The starting design is a nanobody (VHH) directed at a phosphocholine cytidylyltransferase family protein from the Bacteroidota/Chlorobiota group. All structures here are models, and every effect on binding is a prediction drawn from them rather than a measurement.

Target sequence: MTTAVILAAGTATRLRPLTNNIPKCLLKVGGKSLLQRNLESLKDNCIQRVVIVTGFLEEMIHAAVRSMNLGLEVEFITNPAYDQTNNNHSLWLARPAVSGHDIVLLDADILFDRRILSHLLASTHDDALVIRRSDSLGHEEIKCELDANDAVLHIGKHLDPRTSAGESLGIEKFSAHTSTKLFDVLSRRHVINEFYEASFQEVIDAGATIYAVDSRGLPCAEIDTPDDLQHADELAKKLT

Starting nanobody sequence: EVQLVESGGGLVQAGGSLRLSCVASGITLDDDIMAWYRQPPGNERDWVATIFERLTKYADSVKGRFTVSRDNAKNTLYLQMNSLEPEDTATYYCWDNGKNIWGQGTLVTVSS

The two are predicted to dock like this:
Amino acid sequence: MTTAVILAAGTATRLRPLTNNIPKCLLKVGGKSLLQRNLESLKDNCIQRVVIVTGFLEEMIHAAVRSMNLGLEVEFITNPAYDQTNNNHSLWLARPAVSGHDIVLLDADILFDRRILSHLLASTHDDALVIRRSDSLGHEEIKCELDANDAVLHIGKHLDPRTSAGESLGIEKFSAHTSTKLFDVLSRRHVINEFYEASFQEVIDAGATIYAVDSRGLPCAEIDTPDDLQHADELAKKLT
Amino acid sequence: EVQLVESGGGLVQAGGSLRLSCVASGITLDDDIMAWYRQPPGNERDWVATIFERLTKYADSVKGRFTVSRDNAKNTLYLQMNSLEPEDTATYYCWDNGKNIWGQGTLVTVSS
Repeated sequence: MTTAVILAAGTATRLRPLTNNIPKCLLKVGGKSLLQRNLESLKDNCIQRVVIVTGFLEEMIHAAVRSMNLGLEVEFITNPAYDQTNNNHSLWLARPAVSGHDIVLLDADILFDRRILSHLLASTHDDALVIRRSDSLGHEEIKCELDANDAVLHIGKHLDPRTSAGESLGIEKFSAHTSTKLFDVLSRRHVINEFYEASFQEVIDAGATIYAVDSRGLPCAEIDTPDDLQHADELAKKLT
Repeated sequence: EVQLVESGGGLVQAGGSLRLSCVASGITLDDDIMAWYRQPPGNERDWVATIFERLTKYADSVKGRFTVSRDNAKNTLYLQMNSLEPEDTATYYCWDNGKNIWGQGTLVTVSS
């Protein structure tokens, strides 16, 4: 039984002034919030249990999920230190609900075609993350270097764009076995202010194999800036 | 064709009160997120207040003095501004999350 984890605790300073006082995941694109789209994609892929890690303005997120009335089993976990911690800590806080389960991990700030999630879940690899392949990567993307079989060798923002195959989109699945190992790594790393990809890297270094699954050119975008939000309405018209 | 129109601005003495209205046309307001922002002369647009269903939130600079409310039957968002200070001088805008649209603004000038 697969449980989804949505990390929705953080602040969104780059979308000021809009996000000073609205959780980024509740901004609407094409008439639906990012959170609603994520939850609908999970439901459409037969995932019924969802853990949402909240923090900034969490009561608004609670109310929004209630109003959506999607029939999902939703558990909220609070990160009370959302303003002093990073997404690895938020992921760590989900451990009581999800460690040792098959999990799907979603960032709350990506707009994506639901078929991207469908392809990830249909992959025969039990441990995988979605990559958007690119030969024009910059320095700000979370990059991946792959072996000849599309197993992830290295993942991180610091990687050389010229040797990287693409960017990680913040859409992952992990088997129960690998999720146990991931939360063992997080037990030590959750106190470090860093992205959770550093914990993925340690799990890989310890012998796990996580594969890259191509987005296949399907529409997706991280919503970080006002320009992103404006372009997101056009992108939403292309989603299924 | 979808529009938000603010009104109720004007000149007021420090310590006074104003009530701003934001009337929606081309859409029906519901319980989704709406907000008030303001742009002081020569400055960037700043957040003032947000309403979502019955939840309200306020910027620290206006907390206790301003009240946001919504009347869905009148398709209108309100901002009650009390104990106005010269620092509240700004053009006030309403914003609707559902359509990601702004009103054209209403000027509030608070004289000392």

Residues are numbered sequentially along each chain, not by an antibody scheme. In CDR1, the binder's D32 forms a salt bridge with target K28, and I33 rests against target I22, L26 and M60. CDR2 lies along a target helix: F52 covers M60, A63 and A64, L55 meets E59 and M60, and E53 pairs with R66 and hydrogen-bonds to S67. Binder K57 touches target L57 and forms a salt bridge with target E59.

In CDR3, W95 contacts target L18, I22 and L27, while N97 hydrogen-bonds to the backbone of target L26 and K28. The framework also takes part, with Y37 against target P17 and L18, W47 against N21 and W102 against L18.

It would seem that combining I33V and N97F leaves predicted affinity for the target much lower than that of the starting design. The variant cannot be placed reliably on the target. Valine offers less surface to target I22, L26 and M60, and a phenylalanine side chain cannot hydrogen-bond to the target backbone as asparagine can. Either loss could be responsible.

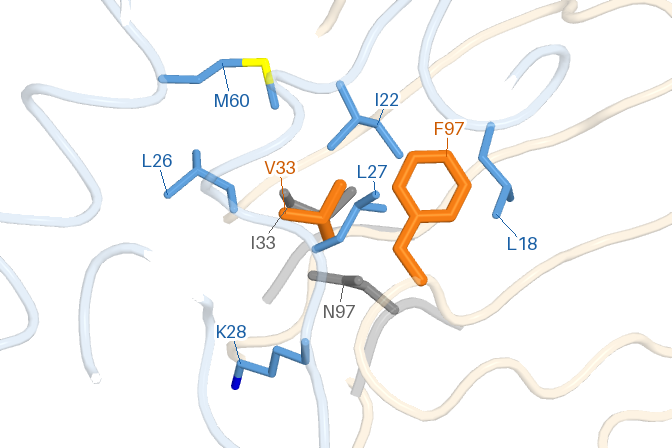
N97F and I33V overlaid on the earlier pose near target I22, L26, K28 and M60, with old side chains gray, new ones orange and target residues blue. Each close-up shows one of several predicted models, with close polar atoms joined by dashes; the discussion ignores those that don't recur across predictions.

Adding D32E and M34V to the binder should make binding no different. Glutamate keeps the charge and the salt bridge to target K28, and position 34 has no lasting contact with the target as either residue. Elsewhere, binder N97 gains contact with target I22, while binder E53 loses its hydrogen bond to target S67. The starting design is retained.

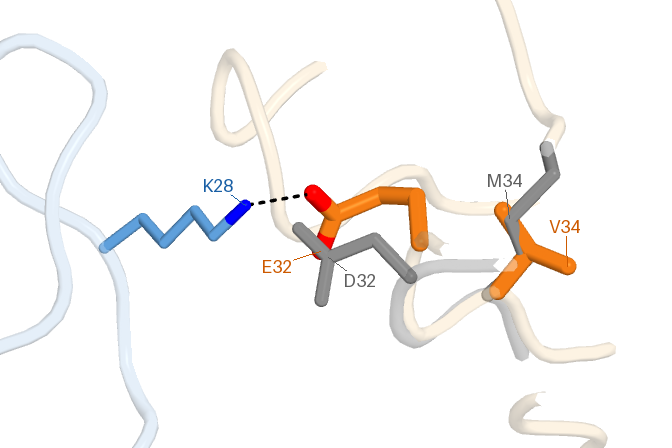
D32E and M34V, shown with target K28.

Consider F52Y with L55F. Relative to the starting design, predicted affinity is sharply lowered, and no dependable binding mode emerges. The original CDR2 residues both lie against target M60, with F52 also covering target A63 and A64. An added hydroxyl and a second aromatic ring may be more than this closely fitted, largely nonpolar surface accepts.

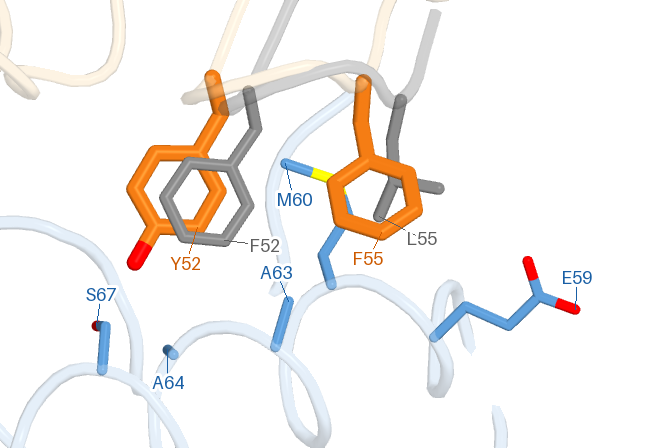
F52Y and L55F beside target E59, M60, A63, A64 and S67.

The pair F52R and L55V appears to leave modelled affinity much lower, again with the binder's placement uncertain. Arginine would bring a charge to the target's methionine and alanines, and valine has less reach toward target E59 and M60 than leucine. As both positions change together, their effects cannot be separated.

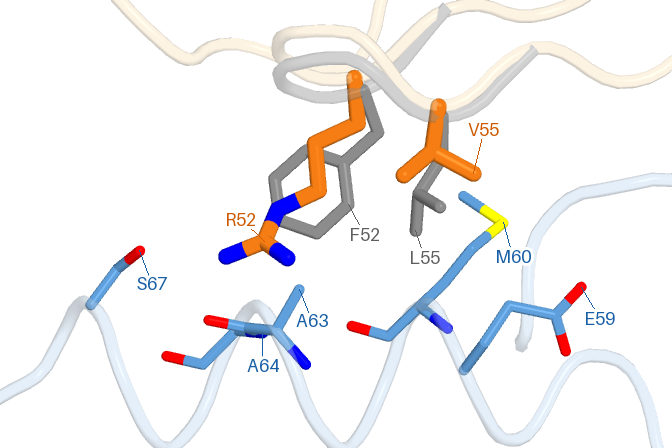
F52R and L55V overlaid on the earlier pose, with target E59, M60, A63 and A64.

Introducing D32E and K57Y should make binding much tighter. Binder E32 keeps the salt bridge to target K28, and N97 again picks up target I22. At binder position 57, tyrosine gives up the salt bridge to target E59 but lies against both L57 and M60 of the target. An aromatic ring plausibly covers these hydrophobic side chains better than lysine does. The earlier neutral variant containing D32E points toward K57Y as the main contributor, although it is not tested alone. Both mutations are carried forward as the best design so far.

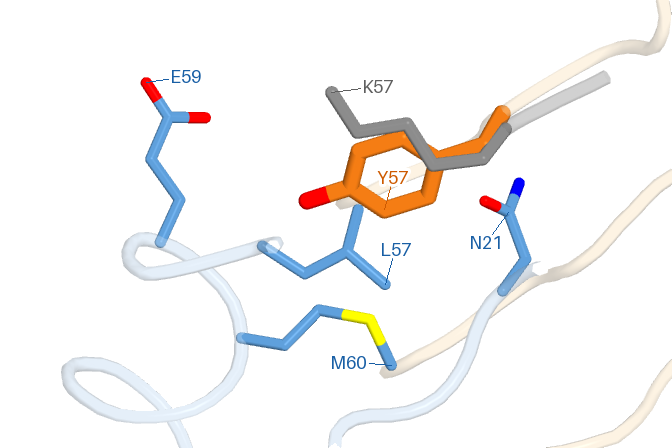
K57Y among target N21, L57, E59 and M60.

Consider T50L with N97R. Against the best design so far, computed affinity falls steeply, and the model finds no trustworthy pose. Binder T50 in CDR2 sits against target N21, where leucine would be larger and wholly nonpolar. Arginine is probably too long to reproduce the hydrogen bonds from binder N97 to the target backbone, and it brings a positive charge near target K28.

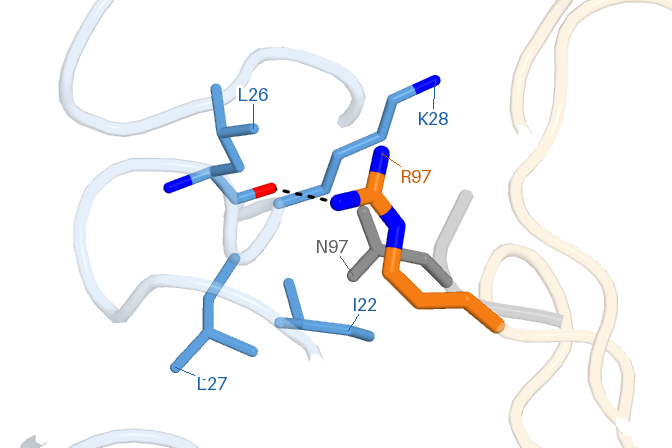
N97R beside target I22, L26, L27 and K28.

It would seem that I33Y, N97M and N100R together leave predicted affinity much lower. The complex is no longer well defined. Tyrosine may crowd the space that isoleucine fills between target I22, L26 and M60, and methionine lacks the hydrogen-bonding amide of binder N97. Binder N100 in CDR3 only grazes target L18 and L229, so it has little contact to lose, though arginine could still interfere.

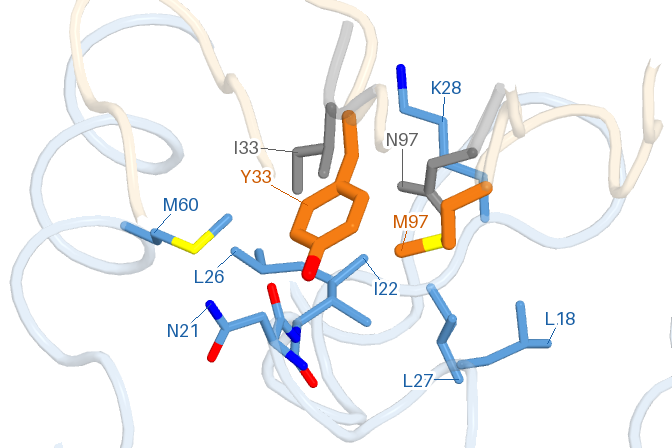
I33Y and N97M overlaid on the earlier pose, with target I22, L26, K28 and M60.

Adding Y57H and N97S is expected to weaken binding greatly, and the variant's position on the target is unresolved. Histidine is a smaller, more polar cover for target L57 and M60. Serine can form hydrogen bonds, but may be too short to reach the backbone of both target L26 and K28.

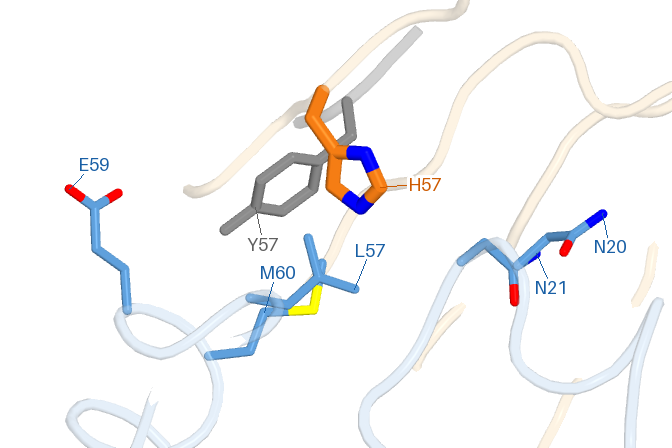
Y57H near target N20, N21, L57, E59 and M60.

With Y57F and N100Y, predicted affinity is far below that of the best design so far. Phenylalanine still lies against target L57 and M60. Binder Y100 adds contacts with target L27, K28 and L229, including a hydrogen bond to the K28 backbone. These contacts do not explain the decline, which could stem from the missing hydroxyl at binder position 57 or the added bulk in CDR3.

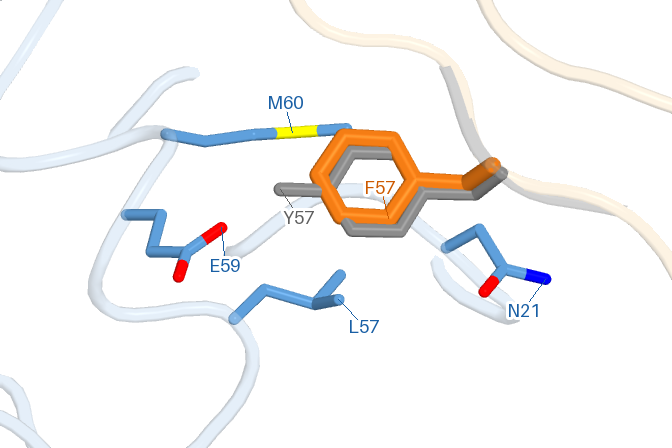
Y57F beside target N21, L57, E59 and M60.

The combination of D31G, M34V and E53L appears to leave modelled affinity higher. Binder positions 31 and 34 make no sustained target contact before or after. At position 53, leucine trades the hydrogen bond to target S67 for nonpolar contact with target A63. Extending the hydrophobic face of CDR2 along the helix may help, but the CDR1 mutations could also act through loop shape or charge. All three are carried forward.

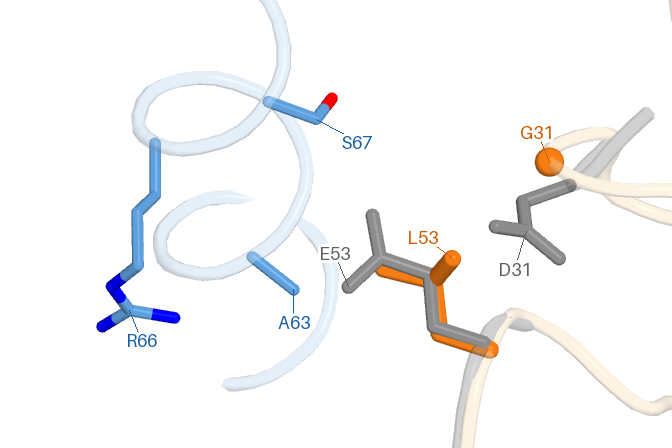
E53L and D31G, shown with target A63, R66 and S67.

Adding L53F and R54E should make binding tighter. The contact from binder position 53 moves from target A63 to S67, a turn farther along the helix, where a flat ring may settle well over the small side chain. Neither residue at binder position 54 engages the target consistently, although the charge reversal could matter at a distance. This variant becomes the best design so far.

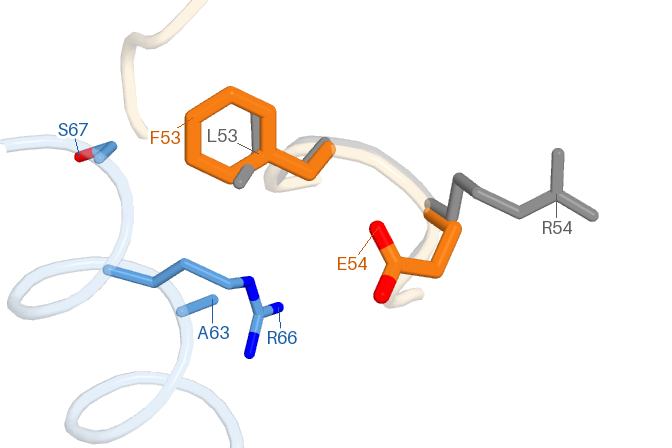
L53F and R54E near target A63, R66 and S67.

Consider E54P with Y57V. Relative to the best design so far, predicted affinity is greatly lowered. Valine still touches target M60 but no longer reaches target L57, and binder F53 loses its contact with target S67. Proline makes no regular contact itself, but its constrained backbone may reshape CDR2 and displace the neighboring ring.

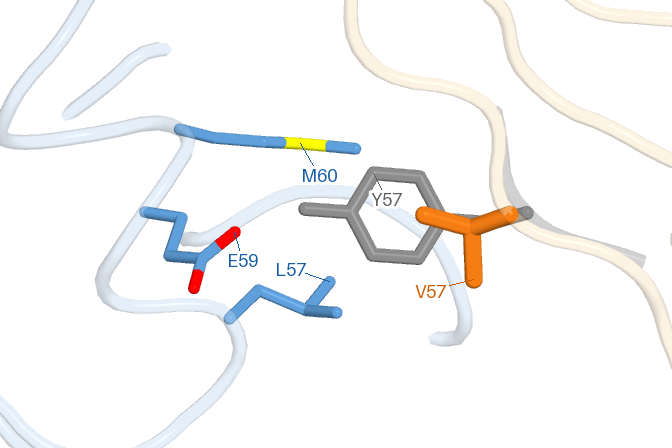
Y57V beside target L57, E59 and M60.

It would seem that T50S and F53Y leave computed affinity lower. Serine preserves the contact and hydrogen bond that binder T50 now makes with target N21, and tyrosine stays against target S67. The unchanged contacts offer no explanation; the variant differs only by a lost methyl group and an added hydroxyl.

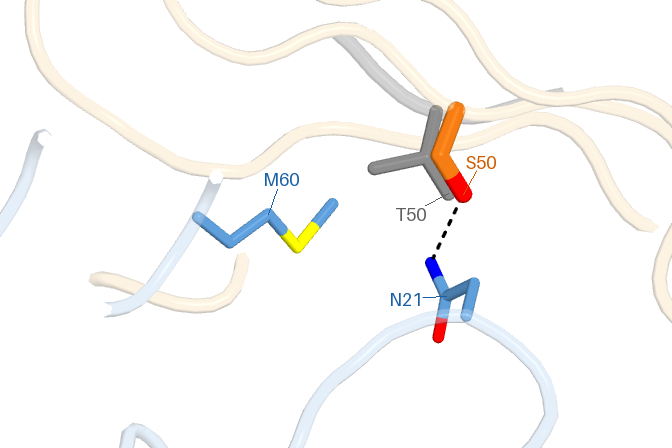
T50S with target N21 and M60.

Introducing L55P and N97D should make binding much weaker. No reliable arrangement of the complex is found. Proline removes the leucine that meets target E59 and M60 and may distort CDR2. Aspartate matches asparagine in size but cannot donate a side-chain hydrogen bond, which could disrupt pairing with the backbone of target L26 and K28.

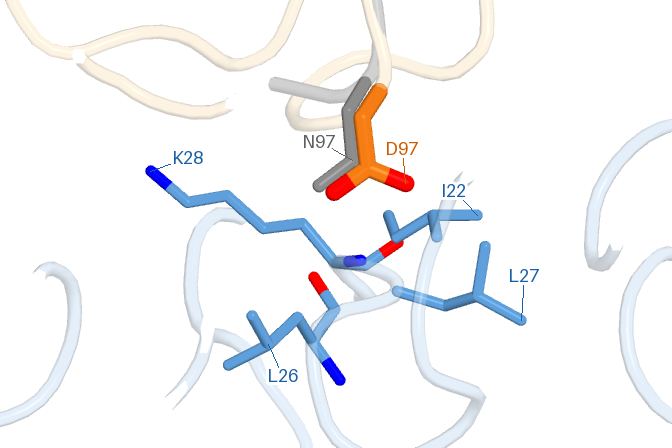
N97D overlaid on the earlier pose, with target I22, L26, L27 and K28.

Consider I33N, F53Y and G98V. Predicted affinity is sharply reduced relative to the best design so far, and the binder shifts on the target. Binder N33 hydrogen-bonds to the backbone of target N21, abandoning the hydrophobic contacts with target I22, L26 and M60. Binder Y53 spreads over target A63, A64 and S67, and F52 reaches target L26. In CDR3, V98 meets target I22 and L27, whereas glycine only brushed target K28 and G31.

The framework meanwhile loses contacts: binder Y37 parts from target P17 and N21, and W47 from target N20. The new interactions apparently do not compensate for the ones they displace.

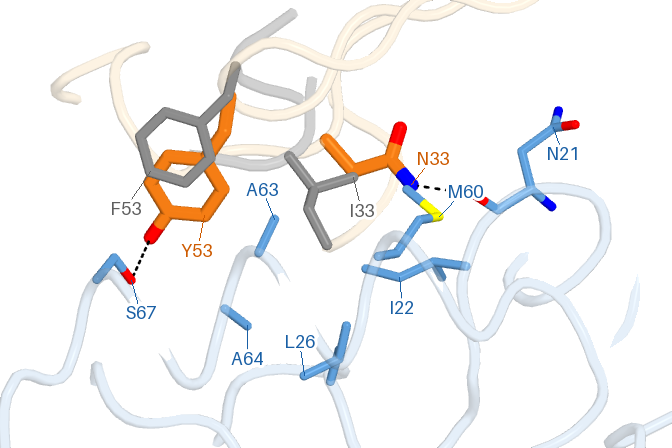
I33N and F53Y among target N21, I22, L26, M60, A63, A64 and S67.

The pair E32S and I33L appears to leave modelled affinity much lower. Serine loses the salt bridge to target K28 and forms no stable contact in its place. Leucine retains target I22 but loses L26 and M60. Since leucine and isoleucine are isomers, this suggests that side-chain shape matters at binder position 33, although the lost salt bridge may account for the decline as well.

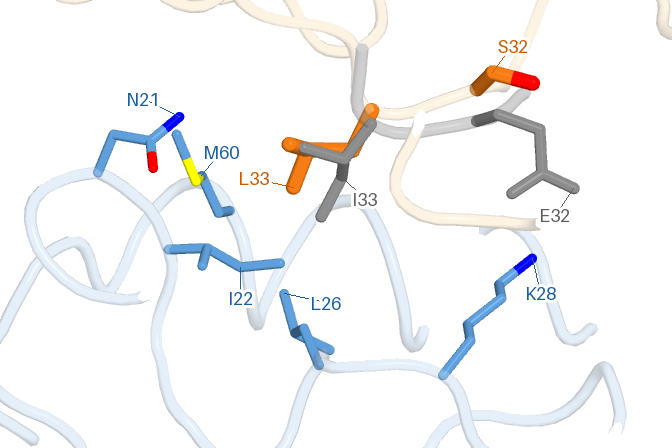
I33L and E32S beside target I22, L26, K28 and M60.

Adding E32K and L55M is expected to make binding much weaker, and the model cannot settle on a pose. Lysine replaces an attraction to target K28 with a likely repulsion. Methionine remains hydrophobic but is more flexible than leucine and may fit target E59 and M60 less well.

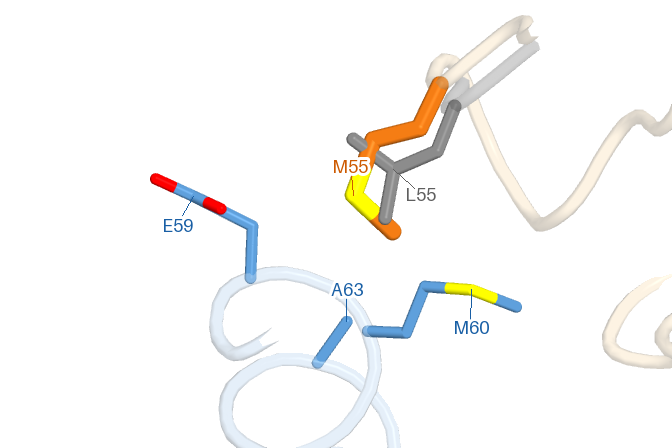
L55M near target E59, M60 and A63.

The best design overall is the variant obtained with L53F and R54E. Relative to the start it carries D31G, D32E, M34V, E53F, R54E and K57Y. Its interface is modelled with confidence, and its predicted binding is much stronger than that of the starting design.

Final nanobody sequence: EVQLVESGGGLVQAGGSLRLSCVASGITLDGEIVAWYRQPPGNERDWVATIFFELTYYADSVKGRFTVSRDNAKNTLYLQMNSLEPEDTATYYCWDNGKNIWGQGTLVTVSS

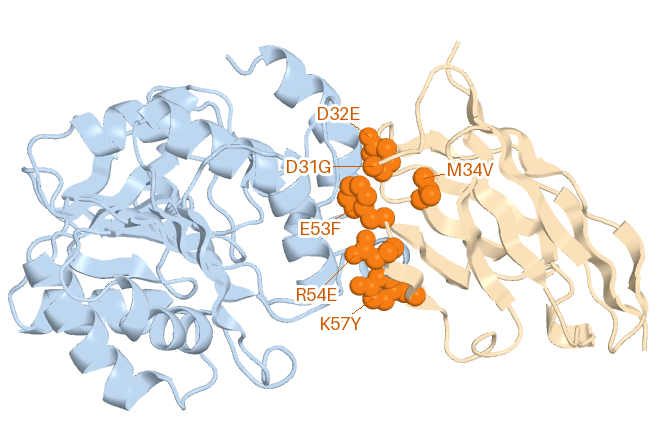
The final complex, with the target pale blue, the binder pale orange and side chains that differ from the start as orange spheres.

On this target, the predictions favor hydrophobic coverage centered on M60. The binder supplies isoleucine at 33 for target I22, L26 and M60, phenylalanine at 52 for M60, A63 and A64, leucine at 55 for E59 and M60, and tyrosine at 57 for L57 and M60. Phenylalanine at 53 extends this face to target S67.

The favored polar contacts are an acidic residue at binder position 32 for target K28, threonine at 50 for target N21, and asparagine at 97 for the backbone of target L26 and K28. Binder Y37, W47, W95 and W102, never varied, complete the interface over target P17, L18, N20 and N21.

The predictions argue against removing or reversing the charge at binder position 32, shrinking the side chain at 57, putting proline at 54 or 55, or adding bulk at 98 or 100. Every variant that replaces binder I33, F52, L55 or N97 fares much worse in the models, even when the substitution is conservative. Because mutations always come in combination, these preferences are inferences from recurring patterns rather than effects established for single residues.